# Point mutations in a minibinder against a putative restriction endonuclease domain

The target was a putative restriction endonuclease domain-containing protein from Anaerolineae.

Target sequence: MFLQQQMTAEEFIALAEQHPDKRFDFIDGEIVEVSPKPLHGMIQVNFAAALHAYNKRNPVGVVYTEVLHVLHDVKFIPDISINHATLDDYLTDPPLIAIEIRSDTQSRASQRRKAQDYIQHGTPLVVLVLPGEGFEVFRPGKEAAVLSLDDVFDGGDELPGFKAVVRDMLMF

Starting binder sequence: SAEIEAVREDIRIAERGIEKMRPVIDDLKAEGSSAANSKFLAGLTNPNRGFTKVDLPKLRAELARLQ

Backbone model:
């Protein structure tokens, strides 16, 4: 068994450019090819649309979809994030918010570890989306808030005045 | 059959995602270029990612195969 070198951000971007028809994620430090279902994409669209509309009225940053973030050498590809503007191919500052939509192949334990990794590396707000169930919302120093379909997600200090009914974000 | 209806539902979801994203895409195009808007727009319009726009031809082919 060989110890493998960890892939650099530039190596990952080259890999992704060579496979434009594929989608990748980082799960427990490993690169994994993923094939999310249309429901995953629709939820991503719902967040992108809602945050875009919010950001036009209340600028808090730049909305990104599936852009690589390298935080203290830990790689993340959030489904949706808000961060500062950049001309680079990836970001090295923690996003204001990271949204991760659970796929069928990812355990809840693995998804929660990813949320805690975001928090530990400086992200103040992480939303884990559980299709058909609700949200788990993570903030530093707090227990995760569990939101069901009829609850309202409140953006708090990070997204002042942003409110969305959970069911509306999970609808298709 | 249950399999056919599941694929039809996936098609409906993909079509709704495309319609919902269209005004966001139009806004970004109308706002003009910045590197950030270009990356957001590229993510939304990539025909080769597993985003709703790319999945529709695959889903329609699968439905045809099952029928």
């Amino acid at each position: 068994m060989f110890l493998q070198q960890q892939m650099t951000a530039e190596e990952f971007i080259a890999l992704a450019e060579q496979h434009p028809d594929k989608r990748f994620d980082f799960i427990d430090g490993e690169i994994v090819e993923v094939s999310p279902k249309p429901l995953h994409g629709m939820i991503q669209v719902n967040f992108a649309a809602a945050l875009h509309a919010y950001n036009k009225r209340n600028p808090v940053g730049v909305v990104y979809t599936e852009v690589l973030h390298v935080l203290h050498d830990v790689k993340f590809i959030p489904d949706i994030s808000i961060n500062h503007a950049t001309l680079d191919d990836y970001l090295t500052d923690p996003p204001l918010i990271a949204i991760e939509i659970r796929s069928d192949t990812q355990s809840r334990a693995s998804q929660r570890r990813k949320a805690q990794d975001y928090i530990q590396h400086g992200t103040p707000l992480v939303v884990l989306v559980l299709p058909g169930e609700g949200f788990e919302v993570f903030r530093p120093g707090k227990e995760a808030a569990v939101l069901s379909l009829d609850d309202v997600f409140d953006g708090g200090d990070e997204l002042p005045g942003f409110k969305a009914v959970v069911r509306d974000m999970l609808m298709f | 059959s249950a399999e056919i209806e599941a694929v039809r539902e996936d098609i409906r979801i993909a079509e709704r995602g495309i319609e919902k994203m269209r005004p966001v895409i139009d806004d970004l195009k109308a706002e003009g270029s910045s590197a950030a808007n270009s990356k957001f727009l590229a993510g939304l319009t990539n025909p080769n990612r597993g985003f709703t726009k790319v999945d529709l031809p695959k889903l329609r082919a699968e439905l045809a195969r099952l029928q």

All structures and effects reported here were predicted by computation rather than measured, and real binding may differ.

1. The G17M mutant showed diminished predicted binding to the target. Gly17, in the binder's first helix, had only grazed the target's Met42 and Val45. Methionine reached further and lay against target Gly41 and Met42, and binder Lys39 gained a contact with target Thr86. The added contacts did not account for the decline, though a long side chain here may have kept the helix from settling close to the target. The starting design remained the current lead.

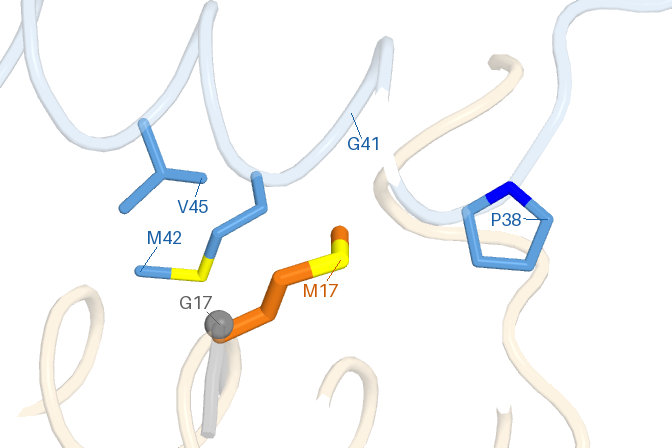
G17M beside target Pro38, Gly41, Met42 and Val45, with the old side chain in gray, the new one in orange and target residues in blue. Dashes in these pictures mark polar contacts in a single prediction; the text counts only contacts that most of the models share.

2. Benchmarked against the current lead, the D10F variant ranked lower for predicted binding. Asp10, in the first helix, had rested against the target's Pro38. Aromatic rings often stack well on proline, but this variant could not be placed reliably on the target, so no such pairing could be established. The ring may have been too bulky for the site. Asp10 was retained.

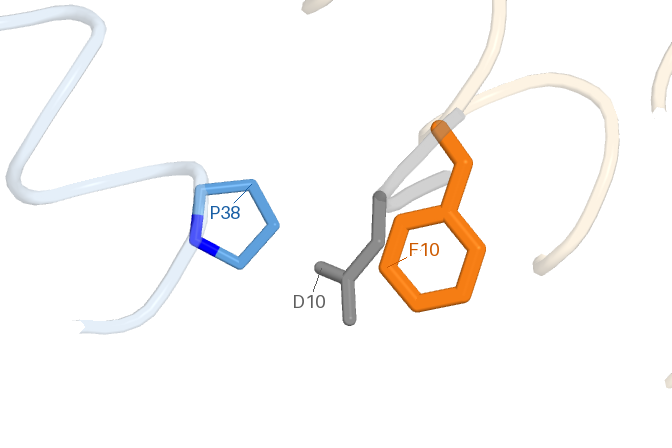
The D10F mutation and target Pro38.

3. N46V was expected to weaken the complex with the target. The binder's Asn46, in its second helix, had made only marginal contact with target Pro20, and valine found no consistent partner. Elsewhere, binder Lys20 gained a contact with target Met42, while binder Ala36 lost one with target Ala85. Valine lacks asparagine's hydrogen-bonding amide and branches close to the backbone, either of which could have disturbed the local structure. The mutation was not kept.

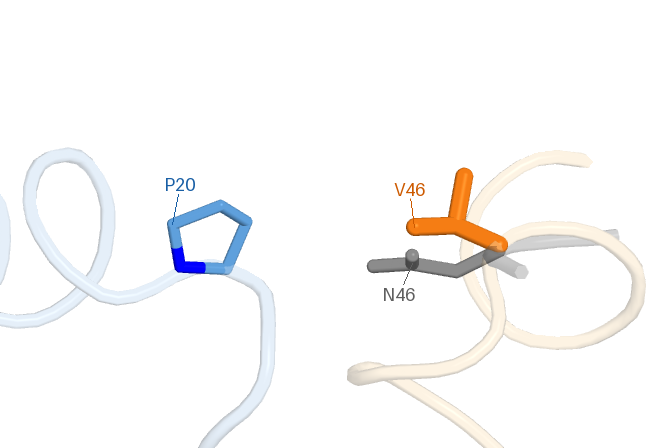
The binder's N46V mutation and target Pro20.

4. With L28T, the binder's modelled hold on the target loosened sharply. Leu28, late in the first helix, had lain against the ring of the target's His52, and the threonine variant gave no dependable binding arrangement. Threonine is shorter, more polar and less suited to a helix, so it probably could not supply the same nonpolar cover for the histidine. The current lead was unchanged.

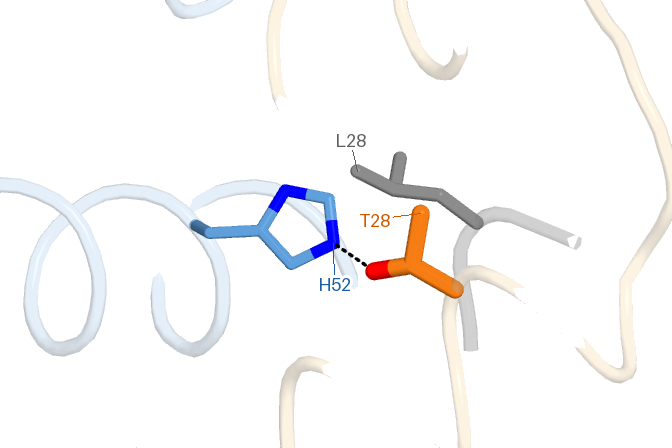
The L28T mutation and target His52.

5. Where A35E was made, the binder's predicted affinity was roughly preserved. Alanine and glutamate at this position in the second helix both touched the target's Leu87, and the new carboxylate formed no salt bridge. Binder Lys20 picked up target Met42, and binder Ala36 lost target Ala85. The site appeared to accept a longer, charged side chain without profiting from it, and the mutation was not carried forward.

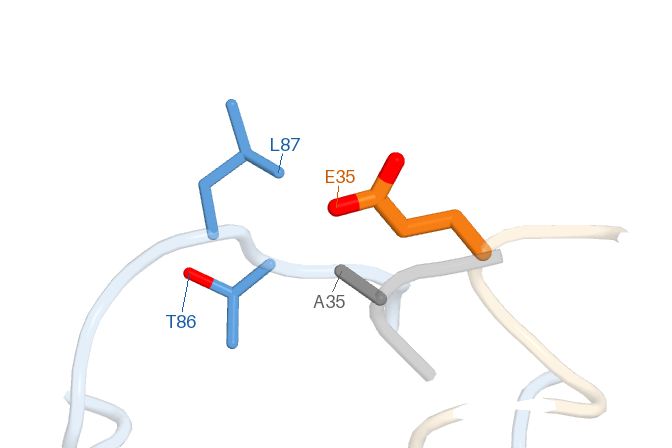
The A35E mutation with target Thr86 and Leu87.

6. Under L28M, predicted binding to the target was worse. Methionine did not maintain the contact that Leu28 had made with target His52. The second helix also changed partners: Leu44 gained target Thr65, but Ala35 lost target Leu87, and Ala36 lost target Val62 and Ala85. Since both threonine and methionine fell short, the position seemed to need leucine's particular size and branched shape, and hydrophobic character alone was not enough. Leu28 stayed.

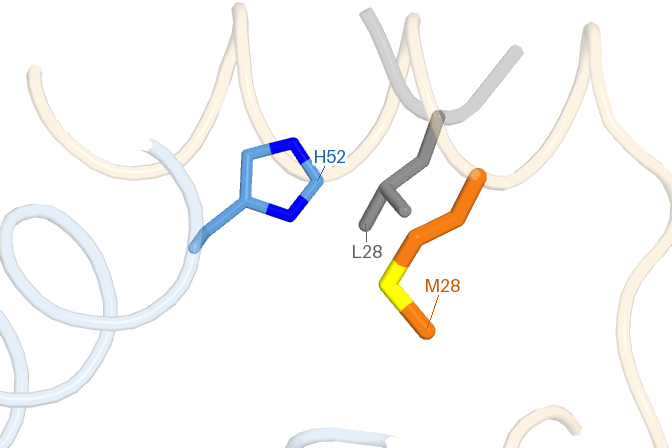
The L28M mutation and target His52.

7. The F40W mutant had enhanced predicted binding to the target. Phe40, in the second helix, had sat between the target's helical residues Ala48 and His52 and its strand residues Val63 and Thr65. Tryptophan gave up the helical contacts, lay along Val63, Tyr64 and Thr65, and formed a hydrogen bond to Thr65. The indole offers a broader face than a phenyl ring and carries a hydrogen-bond donor, which plausibly suited this partly polar strand.

The gain came despite losses elsewhere. Binder Lys20 no longer packed against target Asn46, and binder Lys39 lost both its contact with target Tyr64 and its hydrogen bond to the backbone of target Asp88. The F40W variant became the current lead.

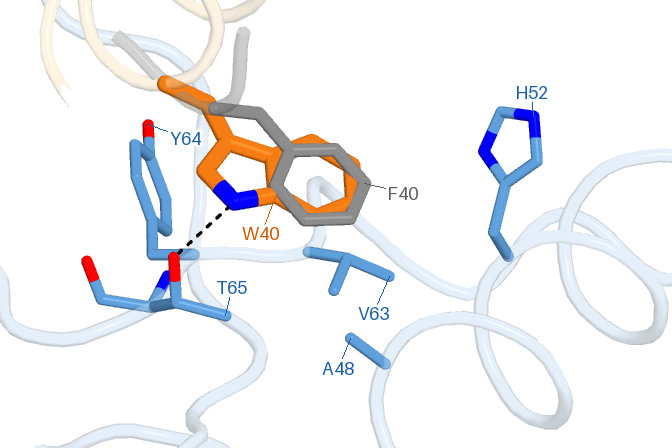
The F40W mutation among target Ala48, His52, Val63, Tyr64 and Thr65.

8. Compared with the current lead, the P47K variant ranked far lower for predicted binding. Pro47, in the second helix, had no consistent target contact at this stage, and the position of the lysine variant on the target was uncertain. Lost contacts therefore offered no explanation. Proline restricts the backbone, and it may have fixed a local shape that the flexible lysine could not hold. Pro47 was kept.

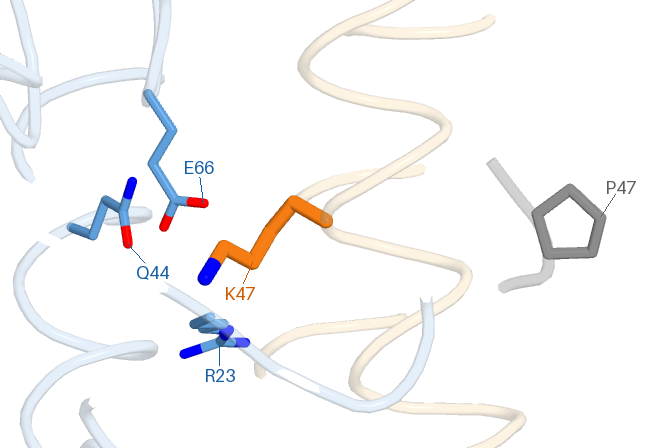
P47K laid onto the earlier design's pose, with target Arg23, Gln44 and Glu66.

9. G50Q was expected to strengthen the complex considerably. The mutated residue's own contacts hardly changed, as both glycine and glutamine only brushed the target's Arg23. The binder as a whole, however, shifted on the target. Trp40 moved onto target Val62 and Ala85, giving up target Val63 and its hydrogen bond to Thr65, while binder Gly43 formed a backbone-to-backbone hydrogen bond with Thr65. Binder Ile13 lost contact with target Phe172.

Glutamine favors a helical backbone much more than glycine does, so the benefit may have come from steadying the second helix in a better-fitting position. The F40W/G50Q design became the current lead.

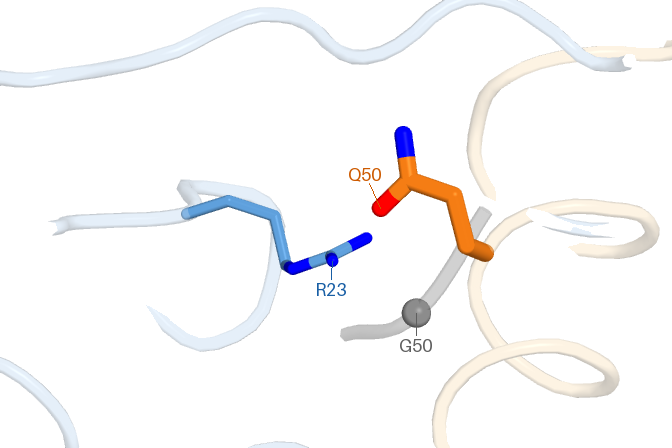
The G50Q mutation and target Arg23.

10. With M21V, the computed hold on the target became much looser. Met21, in the first helix, had rested on the target's Val45, and the valine variant could not be docked with any certainty. Valine is also nonpolar, but it is shorter and branches near the backbone. It probably lacked the reach and flexibility needed to fit against this target helix. The mutation was rejected.

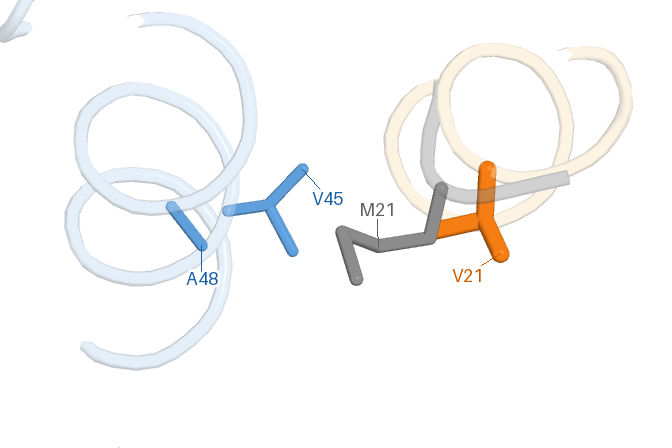
M21V laid onto the earlier design's pose, with target Val45 and Ala48.

11. Where D55L was made, predicted affinity slipped steeply. Asp55, in the second helix, had been in slight contact with the target's Pro36 and Pro38. Leucine might have seemed a natural partner for two prolines, yet the variant had no well-defined placement. Such light contacts did not explain so large a loss, and the aspartate's small size or charge may have mattered to the binder's own structure. Asp55 remained.

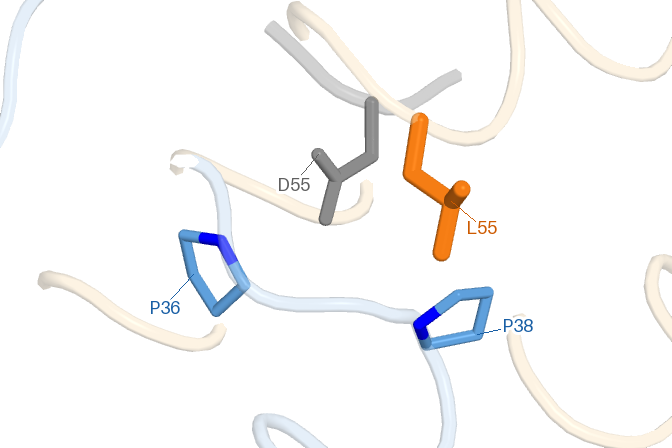
The D55L mutation with target Pro36 and Pro38.

12. Under D55F, modelled binding was far worse. An aromatic ring replaced the aspartate that skimmed target Pro36 and Pro38, and the resulting complex was too uncertain to assign contacts. Leucine and phenylalanine both removed the negative charge and added nonpolar bulk, so the results could not separate those two causes. The current lead was retained.

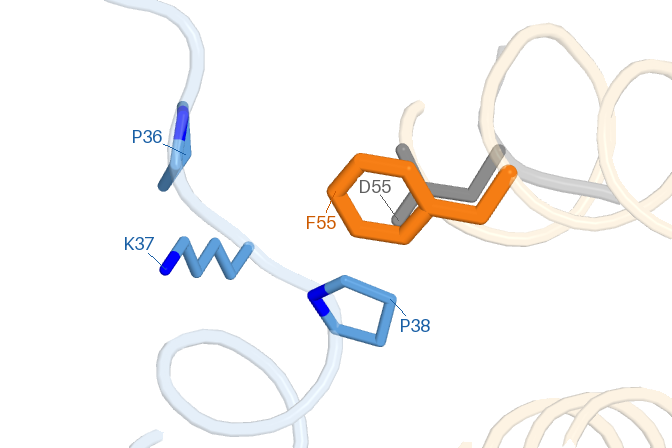
The D55F mutation with target Pro36, Lys37 and Pro38.

13. The P47K mutant, now built on F40W/G50Q, showed greatly diminished predicted binding. In this background, Pro47 lay against the target's Gln44 and Thr65. Lysine formed a hydrogen bond to Gln44 and a salt bridge with target Glu66, but it also brought its positive charge close to target Arg23. Binder Trp40 exchanged target Val62 and Tyr64 for Ala48, and binder Lys39 lost target Leu87, while binder Ile13 and Ala36 gained target Leu39 and Val62, respectively.

The new polar bonds apparently did not make up for the loss of proline's rigidity and compact fit, and repulsion from Arg23 may have added to the cost. The mutation was discarded.

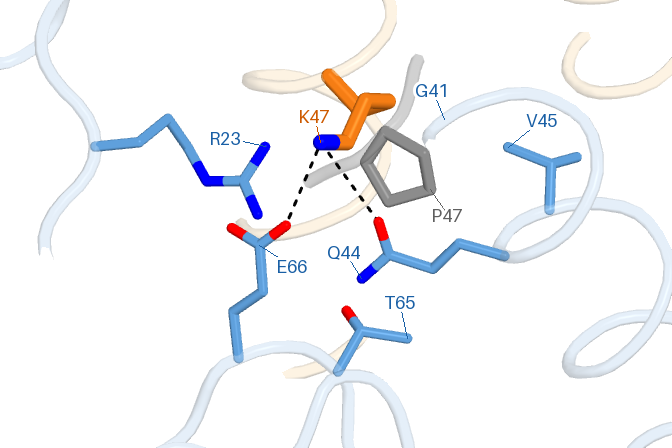
The P47K mutation among target Arg23, Gly41, Gln44, Val45, Thr65 and Glu66.

14. Set against the current lead, the D27G variant ranked far lower for computed binding. Asp27, in the first helix, had formed a hydrogen bond with the target's His52 and had lain against target Lys56, with which it made a salt bridge. Glycine can provide none of these side-chain interactions and tends to loosen a helix. The variant had no reliable placement, consistent with the loss of a polar anchor. Asp27 was kept.

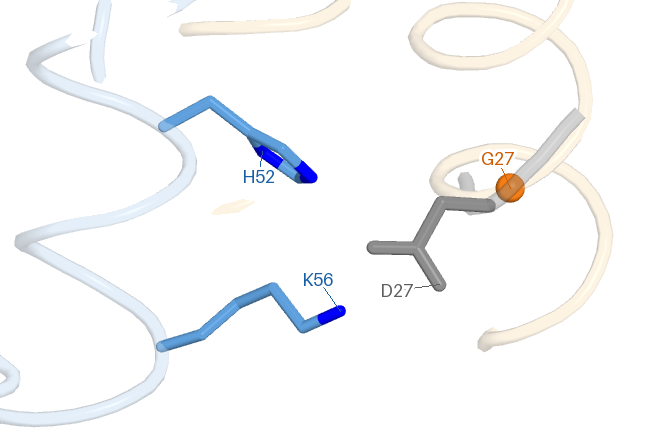
D27G laid onto the earlier design's pose, with target His52 and Lys56.

15. R16L was predicted to strengthen the complex. In the starting design, Arg16 of the first helix had touched the target's Met42 and Phe172 and formed a hydrogen bond to the Phe172 backbone, but in the current lead it had no stable partner. Leucine made only light contact with Met42, too little to explain the gain with certainty. Replacing an unpaired charge with a helix-favoring nonpolar residue may have suited the hydrophobic surroundings. The F40W/G50Q/R16L design became the current lead.

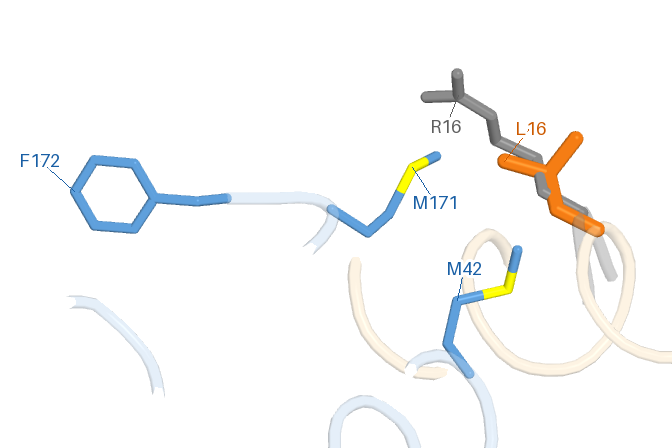
The R16L mutation with target Met42, Met171 and Phe172.

16. With D55F introduced into the triple mutant, the predicted hold on the target loosened greatly. Asp55 now sat directly against the target's Pro38, whereas the phenylalanine variant again could not be positioned reliably. The result agreed with both earlier substitutions here and suggested that the site did not accommodate a larger, nonpolar residue in place of aspartate. The mutation was not adopted.

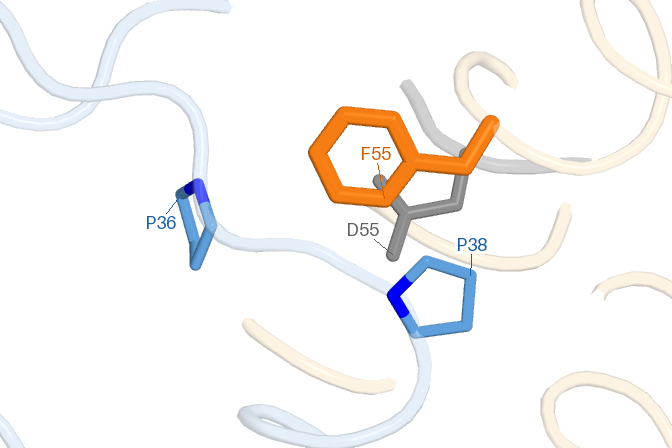
The D55F mutation with target Pro36 and Pro38.

17. Where P47K was made in the triple mutant, expected affinity fell sharply. Pro47 had been nestled against the target's Gln44, Val45 and Thr65. Lysine again bonded to Gln44 and paired with target Glu66 while approaching the like-charged Arg23, and the binder shifted. Trp40 left target Val62 for Ala48 and His52, and binder Ile13 gained target Leu39. Binder Lys20 lost target Val45, and binder Lys39 lost its salt bridge with target Asp89.

Lysine had now fared poorly in every background tested, including one where proline made no regular contact. This pointed to a role for proline in shaping the backbone, and Pro47 was retained.

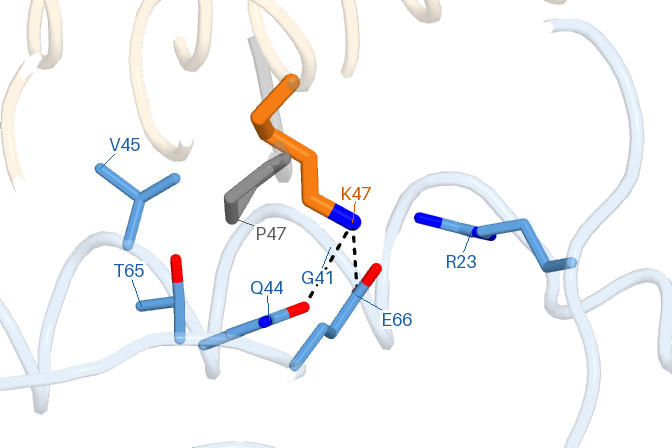
The P47K mutation surrounded by target Arg23, Gly41, Gln44, Val45, Thr65 and Glu66.

18. Under E9R, predicted binding was essentially unaffected. Glu9, early in the first helix, had no lasting target contact in the current lead. Arginine reached the target's Phe172, and binder Gln50 settled against target Arg23. That neither the charge reversal nor the added contacts made an appreciable difference suggested that this edge of the interface contributed little. The mutation was not carried forward.

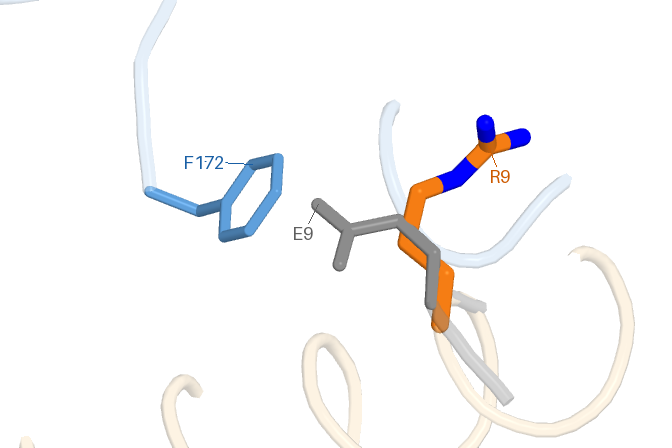
The E9R mutation and target Phe172.

19. The M21Y mutant had severely diminished predicted binding. Met21 had been lying against the target's Val45 and Ala48, and no trustworthy arrangement emerged for the tyrosine variant. The rigid ring and its hydroxyl were probably a poor match for this close, nonpolar contact. With both the smaller valine and the larger tyrosine disfavored, the site appeared to prefer methionine's slender, adaptable chain. Met21 was kept.

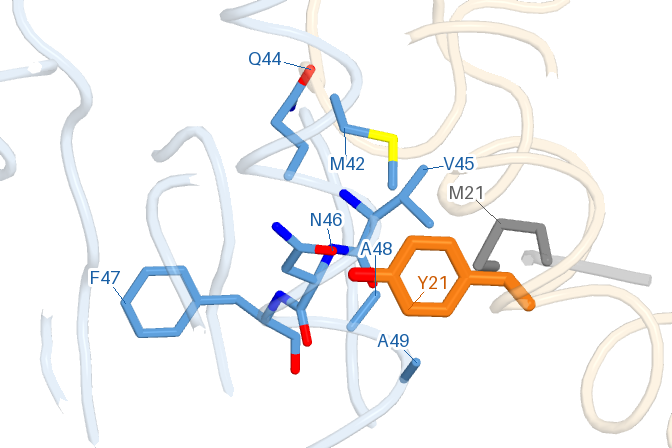
M21Y laid onto the earlier design's pose, with target Met42 and the stretch from Gln44 to Ala49.

The best design overall was F40W/G50Q/R16L. Its predicted binding was far better than that of the starting design, and its interface was modelled with confidence.

Final binder sequence: SAEIEAVREDIRIAELGIEKMRPVIDDLKAEGSSAANSKWLAGLTNPNRQFTKVDLPKLRAELARLQ

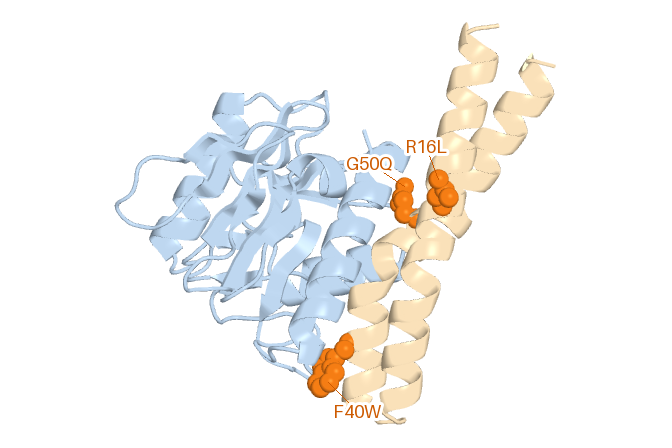
The whole final complex, with the target in pale blue, the binder in pale orange and the side chains that differ from the start as orange spheres.

The predictions favored a first helix that followed the target's helical face from Pro38 to Lys56. Binder Asp10 and Ile13 met target Pro38, Ile13 and Lys20 covered Met42, and Lys20 also touched Val45 and bonded to target Asn46. Further along, the preferred residues were a flexible, nonpolar methionine at binder position 21 against Val45 and Ala48, and a leucine at 28 against His52, with binder Val24 between them on Ala49 and His52. An aspartate at 27 suited target His52 and Lys56, while leucine at 16 was preferred to an unpaired arginine.

In the second helix, the predictions favored tryptophan at position 40, which finally lay on target Val62 and Ala85, next to the salt bridge between binder Lys39 and target Asp89. Binder Gly43, Leu44 and Asn46 made hydrogen bonds with target Thr65, and binder Phe51 covered target Pro38 and Gly41. Proline at 47, glutamine at 50 and aspartate at 55 were also favored, perhaps as much for the binder's shape as for their own contacts.

The computed results argued against added nonpolar bulk at binder positions 10, 17 and 55, valine at 46, lysine at 47, and removal of the Asp27 side chain. They also disfavored the shorter and larger replacements tried for Met21 and both replacements for Leu28. Positions 9 and 35 tolerated the charged substitutions tested but gained nothing from them. Overall, the predictions favored close shape matching and a well-set backbone over simply adding contacts.